# A nanobody against the helical face of a DUF3572 protein

An arginine, long and positively charged, stood out on one helix of the target, a DUF3572 domain-containing protein from Devosiaceae. Such a side chain can offer a binder both a charged tip to pair with and a hydrocarbon stem to lean on.

Target sequence: MRDRVDTQELLAVGDACLSWLAADVNELERFMALAGYSPQRLRESVGTRALAEGLVDYFGRHEALLLAMCANAGLDVNRVMRLWHGLNPQS

Starting nanobody (VHH): QLQLVESGGGLVQAGGSMRLSCAASGSIELDLMGWHRQAPGKQRELVAAILGTILAYDDSVKGRFTISRDNTKNTVYLQMNSLKVEDTAVYYCARVELGDTIKRYWGQGTQVTVSS

In silico complex, binder last:
Amino acid sequence: MRDRVDTQELLAVGDACLSWLAADVNELERFMALAGYSPQRLRESVGTRALAEGLVDYFGRHEALLLAMCANAGLDVNRVMRLWHGLNPQS
Amino acid sequence: QLQLVESGGGLVQAGGSMRLSCAASGSIELDLMGWHRQAPGKQRELVAAILGTILAYDDSVKGRFTISRDNTKNTVYLQMNSLKVEDTAVYYCARVELGDTIKRYWGQGTQVTVSS
């Protein structure tokens, strides 16, 4: 029980992040470039934990984007930040 | 040579429903597809988008509009319910190729007019 990141919640937040990026193509392109996703690889990765982790990490590092996405999706930003910290534990 | 042709627009009373279609000449399976609208004197704005199984909607249409697609017909749909006068606009189908360079393609647009 050391899993600090609930997979169901992570996948749900990842889907919300991706929905936000689908509405903002310029931001989607920036994410894909930074994370190394081609359109084909992105499509194949929808629904995977790996993509959700990449999306949560991207949004967690960009506060304005995170706040906007959370407001649009009705998500609690503090819960999303806890997911992000779970994926990025203290060194 | 991908072409986008919208259909289904017209005049409808407030509270009514309308379904828009966007037929593509080639495969849309890997693309980000969407509907945008432009009211007179306003900027074109996103209404809905679909990428794989991921759906996105503008807040003003959530719960009233549904985007869907049929990959076997290379067609994207916008089902519009509970229409309001403020939904009056030219509706454009959009295709976005997500590759080394993002390329955007637009249809010619279809007028939707909602009367009170």

The structures and binding outcomes here were all computational predictions, not measured in any experiment. Residues are numbered sequentially along each chain, not by an antibody scheme. Each mutant was made from the parent, meaning the best design up to that point, and compared with it.

## The CDR loops

The first mutant carried G99->E in CDR3. The starting nanobody could not be placed reliably on the target, so neither G99 nor any of its other residues had assignable contacts. The swap was expected to leave affinity about the same, and the parent was retained. E99 formed a salt bridge with the arginine, target R43, but that charge pair was apparently too little to improve the whole interface.

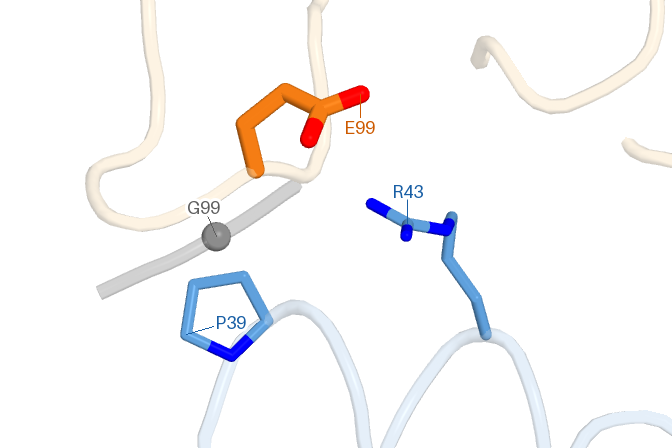
G99->E near target P39 and R43, with the parent laid onto the mutant's pose, the old residue in gray, the new one in orange and target residues in blue. These views use one predicted model apiece and draw its polar contacts as dashes; the text goes by what most predictions agree on, which may be fewer bonds.

L30->D + I54->T replaced aliphatic side chains in CDR1 and CDR2 with polar ones. What the pair produced was weaker predicted binding, and it was dropped. No dependable pose emerged. Lost hydrophobic surface was a plausible cause, though the cost could not be assigned to either swap.

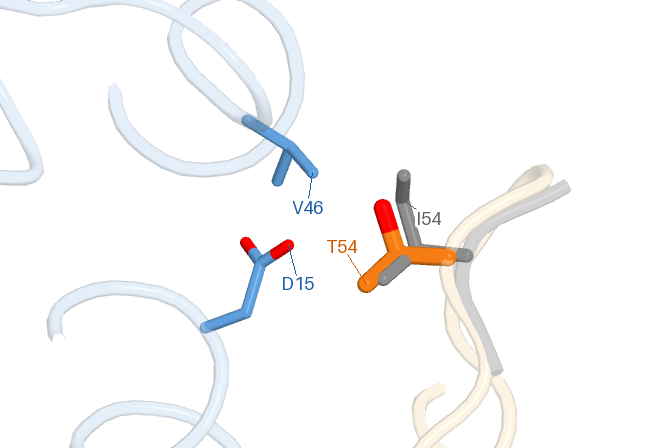
I54->T near target D15 and V46, with the parent laid onto the mutant's pose.

A56->T + I102->W added a branched hydroxyl side chain to CDR2 and a large ring to CDR3. With these introduced, the prediction was for looser binding, so neither was kept. The mutant's placement was uncertain, leaving no contacts to explain the loss.

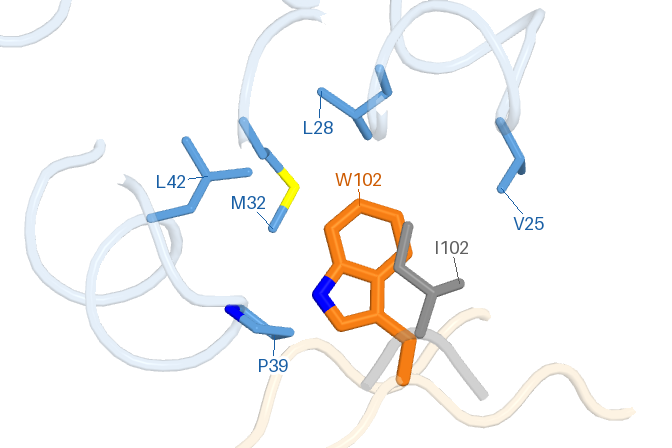
I102->W among target V25, L28, M32, P39 and L42, with the parent laid onto the mutant's pose.

I54->Y exchanged the CDR2 isoleucine for a longer, aromatic residue. When it was applied, modelled contact with the target weakened, and the parent stayed. The ring may have been too bulky, but there was no trustworthy pose to confirm that.

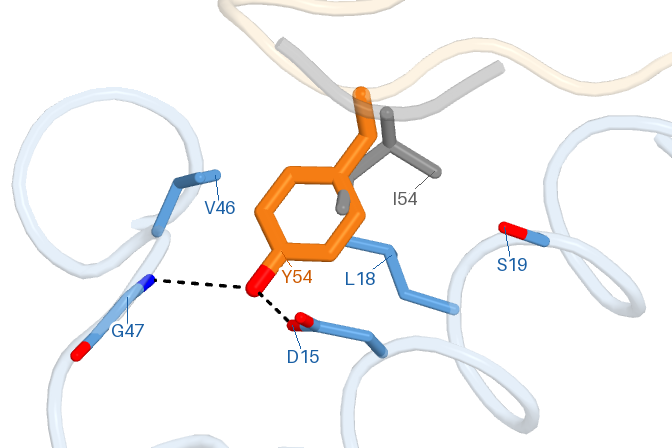
I54->Y with target D15, L18, S19, V46 and G47.

E29->W turned an acidic residue in the binder's CDR1 into a large aromatic one. The complex was predicted to form less readily, and the swap was discarded. With the binding geometry unresolved, the lost charge and the added bulk could not be told apart as causes.

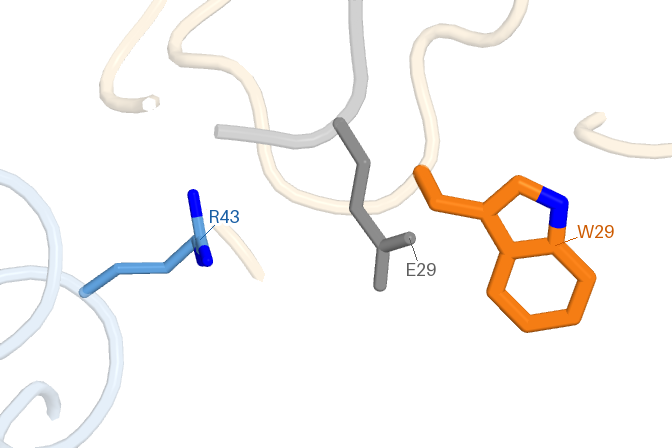
Binder E29->W with target R43.

## Along CDR3

L98->W + I102->Y put rings in place of two aliphatic CDR3 residues, still in the starting design. Together they were expected to lower affinity, and both were set aside. The mutant found no convincing position on the target, so the reason remained open.

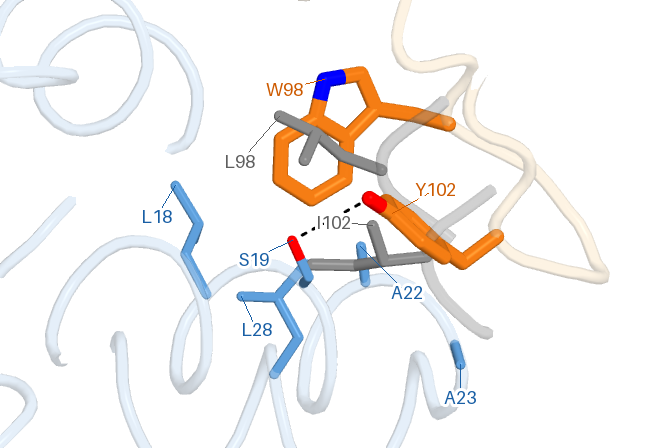
L98->W + I102->Y with target L18, S19, A22, A23 and L28, the parent overlaid on the mutant's pose.

G99->F gave the loop a hydrophobic ring where it had no side chain. What this produced in the prediction was essentially unaltered binding, and the parent stood. F99 only grazed target P39, Q40 and R43, probably burying too little of the ring to matter.

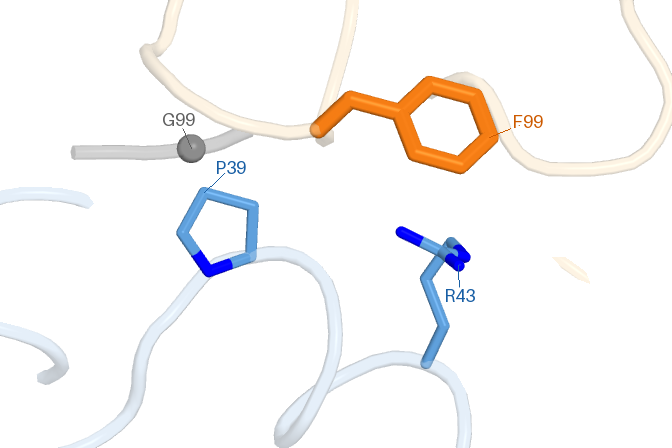
G99->F near target P39 and R43, the parent overlaid on the mutant's pose.

L98->F kept the neighbouring position hydrophobic but traded a branched side chain for a flat one. Introducing it gave looser predicted binding, so leucine remained. The result hinted that shape mattered here, although no reliable contacts were available to show how.

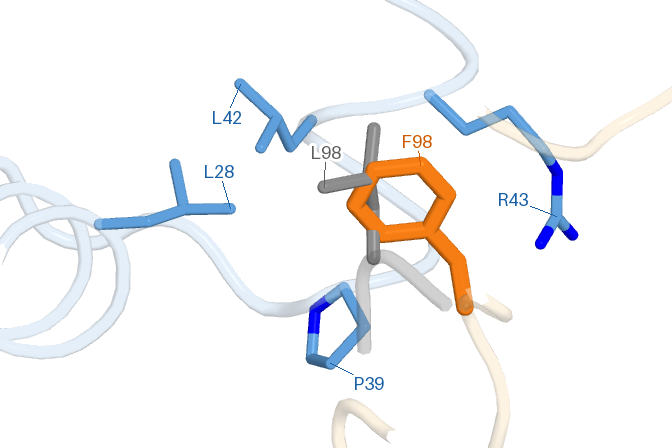
L98->F with target L28, P39, L42 and R43, the parent overlaid on the mutant's pose.

G99->Y replaced the glycine with a ring bearing a hydroxyl. With it applied, binding was computed to persist roughly unchanged, and the swap was not adopted. Its pose was uncertain. Since glutamate, phenylalanine and tyrosine had all made little difference, binder position 99 seemed tolerant.

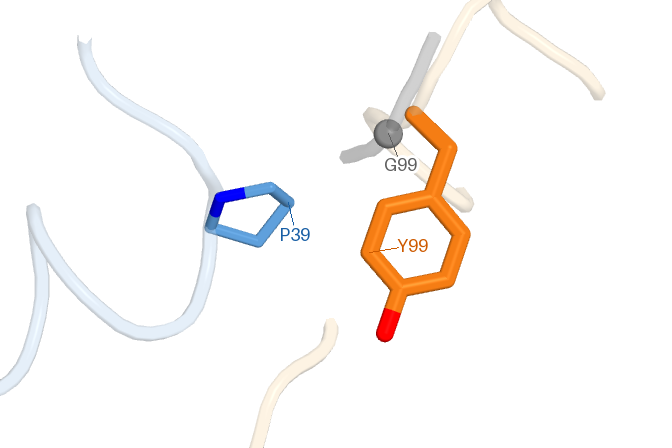
G99->Y with target P39.

V96->L + I102->Y enlarged a residue on each side of the loop. This mutant was predicted to form its complex less readily and went no further. No settled pose explained why. Every mutant with a ring at binder position 102 had lost ground, but always alongside another swap.

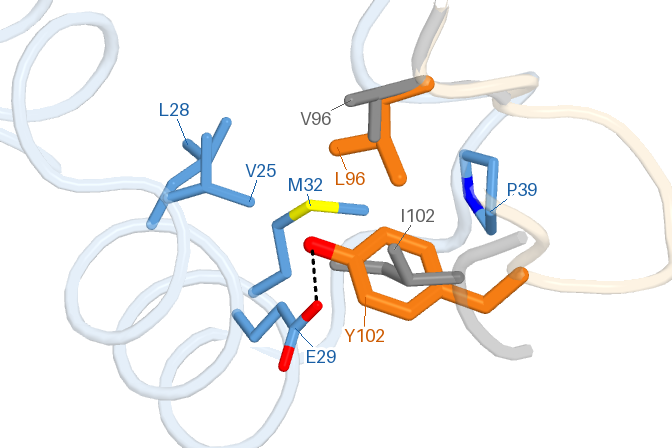
V96->L + I102->Y with target V25, L28, E29, M32 and P39, the parent overlaid on the mutant's pose.

## CDR2 and CDR3 around target R43

G52->Q + G99->K gave long polar side chains to a glycine in CDR2 and another in CDR3, neither of which had a defined partner. The pair was expected to raise affinity greatly, and the mutant became the parent.

The nanobody now had a well-defined pose. Q52 made a hydrogen bond to the backbone of target R43 and rested against target V46, while K99 merely brushed target P39, Q40 and R43. Glutamine suits such a spot because its amide can reach a backbone group while its methylenes lie against a nonpolar neighbour. The contacts suggested a direct role for Q52, but neither swap was tried alone, so the gain belonged to the pair.

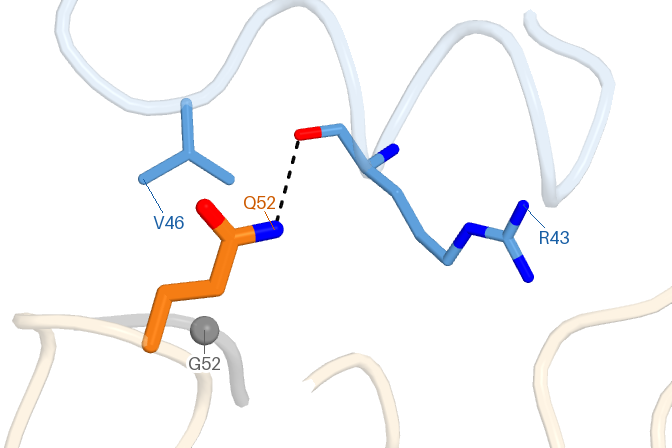
G52->Q with target R43 and V46.

K99->A + I102->Q shortened the lightly engaged lysine and replaced an isoleucine that had packed against target E29, M32 and P39. What they produced was weaker predicted binding, and the parent was kept.

A99 just reached target P39, and Q102 made only glancing contact with target E29. Binder L98 also lost its packing and backbone hydrogen bond with target R43. That arginine gained a salt bridge from the binder's own E29 and packing from Q52, evidently without making up the difference. A polar amide probably served the methionine and proline less well than isoleucine had, though the loss of K99 may have contributed.

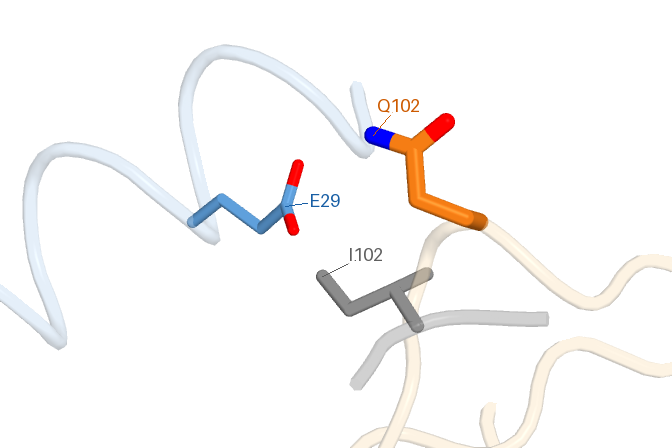
I102->Q beside target E29, with the parent laid onto the mutant's pose.

## Across the target's helices

I54->Y was tried again, now in a parent whose I54 lay against target D15, L18 and S19. Once it was introduced, predicted binding was far looser, and isoleucine was retained. The mutant could no longer be placed with confidence. Tyrosine had now fared worse in both backgrounds, suggesting that this patch of helix accommodated a compact aliphatic group better than a long, rigid ring.

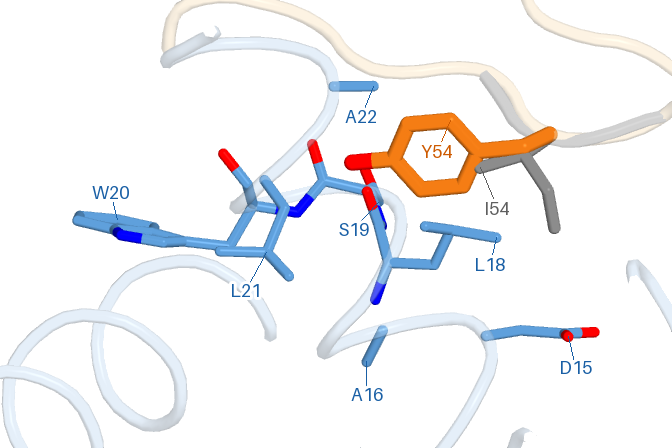
I54->Y near target D15, L18, S19 and A22, with the mutant laid onto the parent's pose.

R104->K changed a CDR3 residue that had leaned on target V25, while preserving its positive charge. When it was applied, modelled contact with the target strengthened, and this mutant became the parent, carrying Q52 and K99 with it. K104 formed a salt bridge with target E29, and binder A49 came into contact with target A22. The slimmer lysine may have placed its charge better and let the neighbouring surface settle closer.

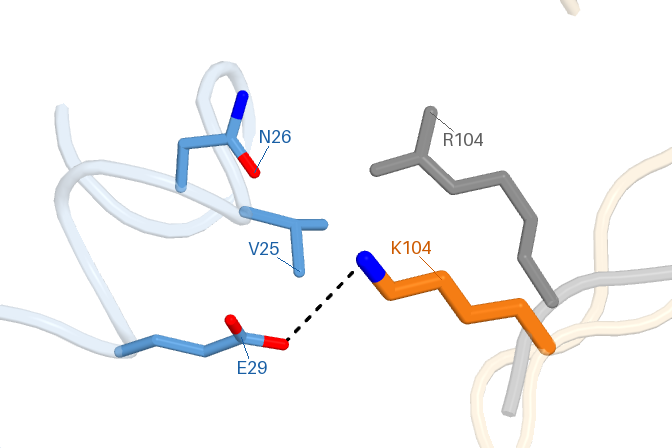
R104->K with target V25, N26 and E29.

L98->A trimmed a CDR3 leucine that had packed against target P39 and R43, its backbone hydrogen-bonded to the arginine. The complex was predicted to form far less readily, and the swap was rejected. No reliable pose survived. Alanine has the same backbone groups, so the leucine's side chain probably held the loop where that bond could form. Given the earlier loss with phenylalanine, the position appeared to favor leucine's size and shape.

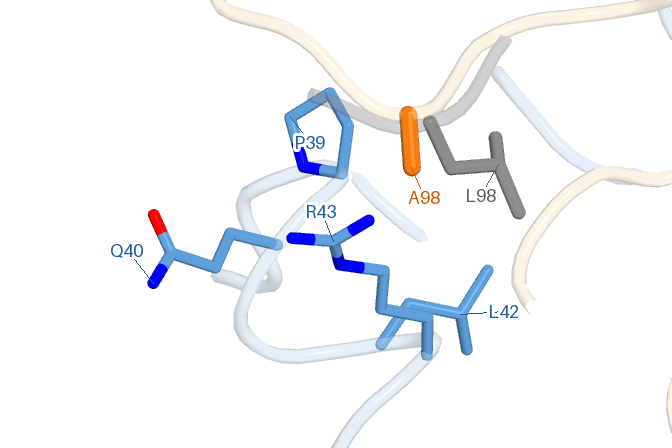
L98->A near target P39, Q40, L42 and R43, with the mutant laid onto the parent's pose.

A49->I enlarged the CDR2 alanine that sat against target A22. It was expected to lower affinity sharply and was not kept. I49 touched both A22 and A23 of the target, but binder L51 lost its contact with target L18, and the salt bridge from K104 to target E29 disappeared. The extra bulk likely acted as a wedge, gaining local contact while prying other parts of the interface apart.

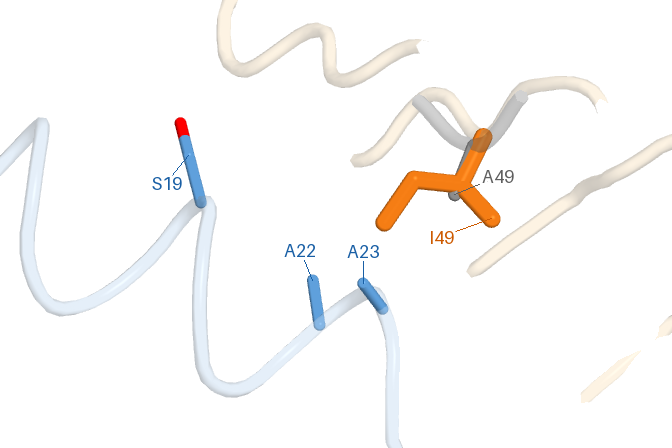
A49->I with target S19, A22 and A23.

## The whole interface

The best design overall carried G52->Q + G99->K + R104->K. It was predicted to bind far better than the starting nanobody, with a confidently modelled interface.

Final sequence: QLQLVESGGGLVQAGGSMRLSCAASGSIELDLMGWHRQAPGKQRELVAAILQTILAYDDSVKGRFTISRDNTKNTVYLQMNSLKVEDTAVYYCARVELKDTIKKYWGQGTQVTVSS

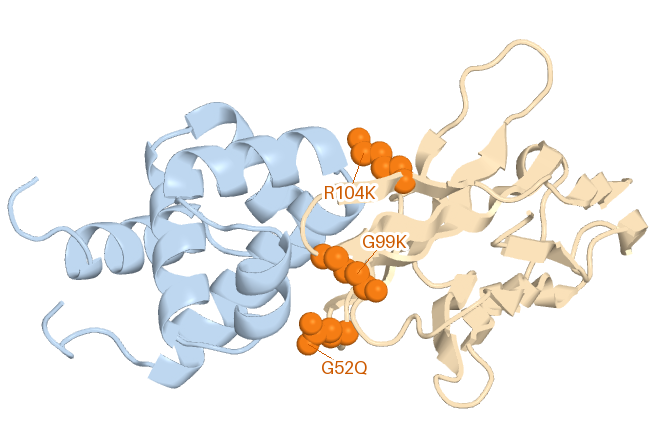
The whole final complex, with the target in pale blue, the binder in pale orange and the side chains that differ from the start as orange spheres.

The predictions favored a binder that surrounded target R43, with L30 and L98 packing against it, the L98 backbone hydrogen-bonding to it and Q52 reaching its backbone beside target V46. Further along CDR3, they favored lysine at 104 to pair with target E29 and, less certainly, an aliphatic residue at 102 against target M32 and P39. Binder position 99 lay at the margin and seemed permissive.

Against the target helix running from D15 to A23, the favored surface was compact and mostly nonpolar. Binder I54 and L51 covered target L18, A56 and the L55 backbone met target S19, and L32 and A49 met target A22. In the framework, L46 touched target A23 and K62 hydrogen-bonded to target N72, though neither was varied.

The modelled outcomes argued most strongly against bulk at binder position 49, tyrosine at 54 and shortening L98. No aromatic swap improved predicted affinity, and neither mutant that gained a salt bridge to target R43 surpassed its parent. What the predictions favored was close aliphatic packing on the helices, supported by a few well-placed polar groups.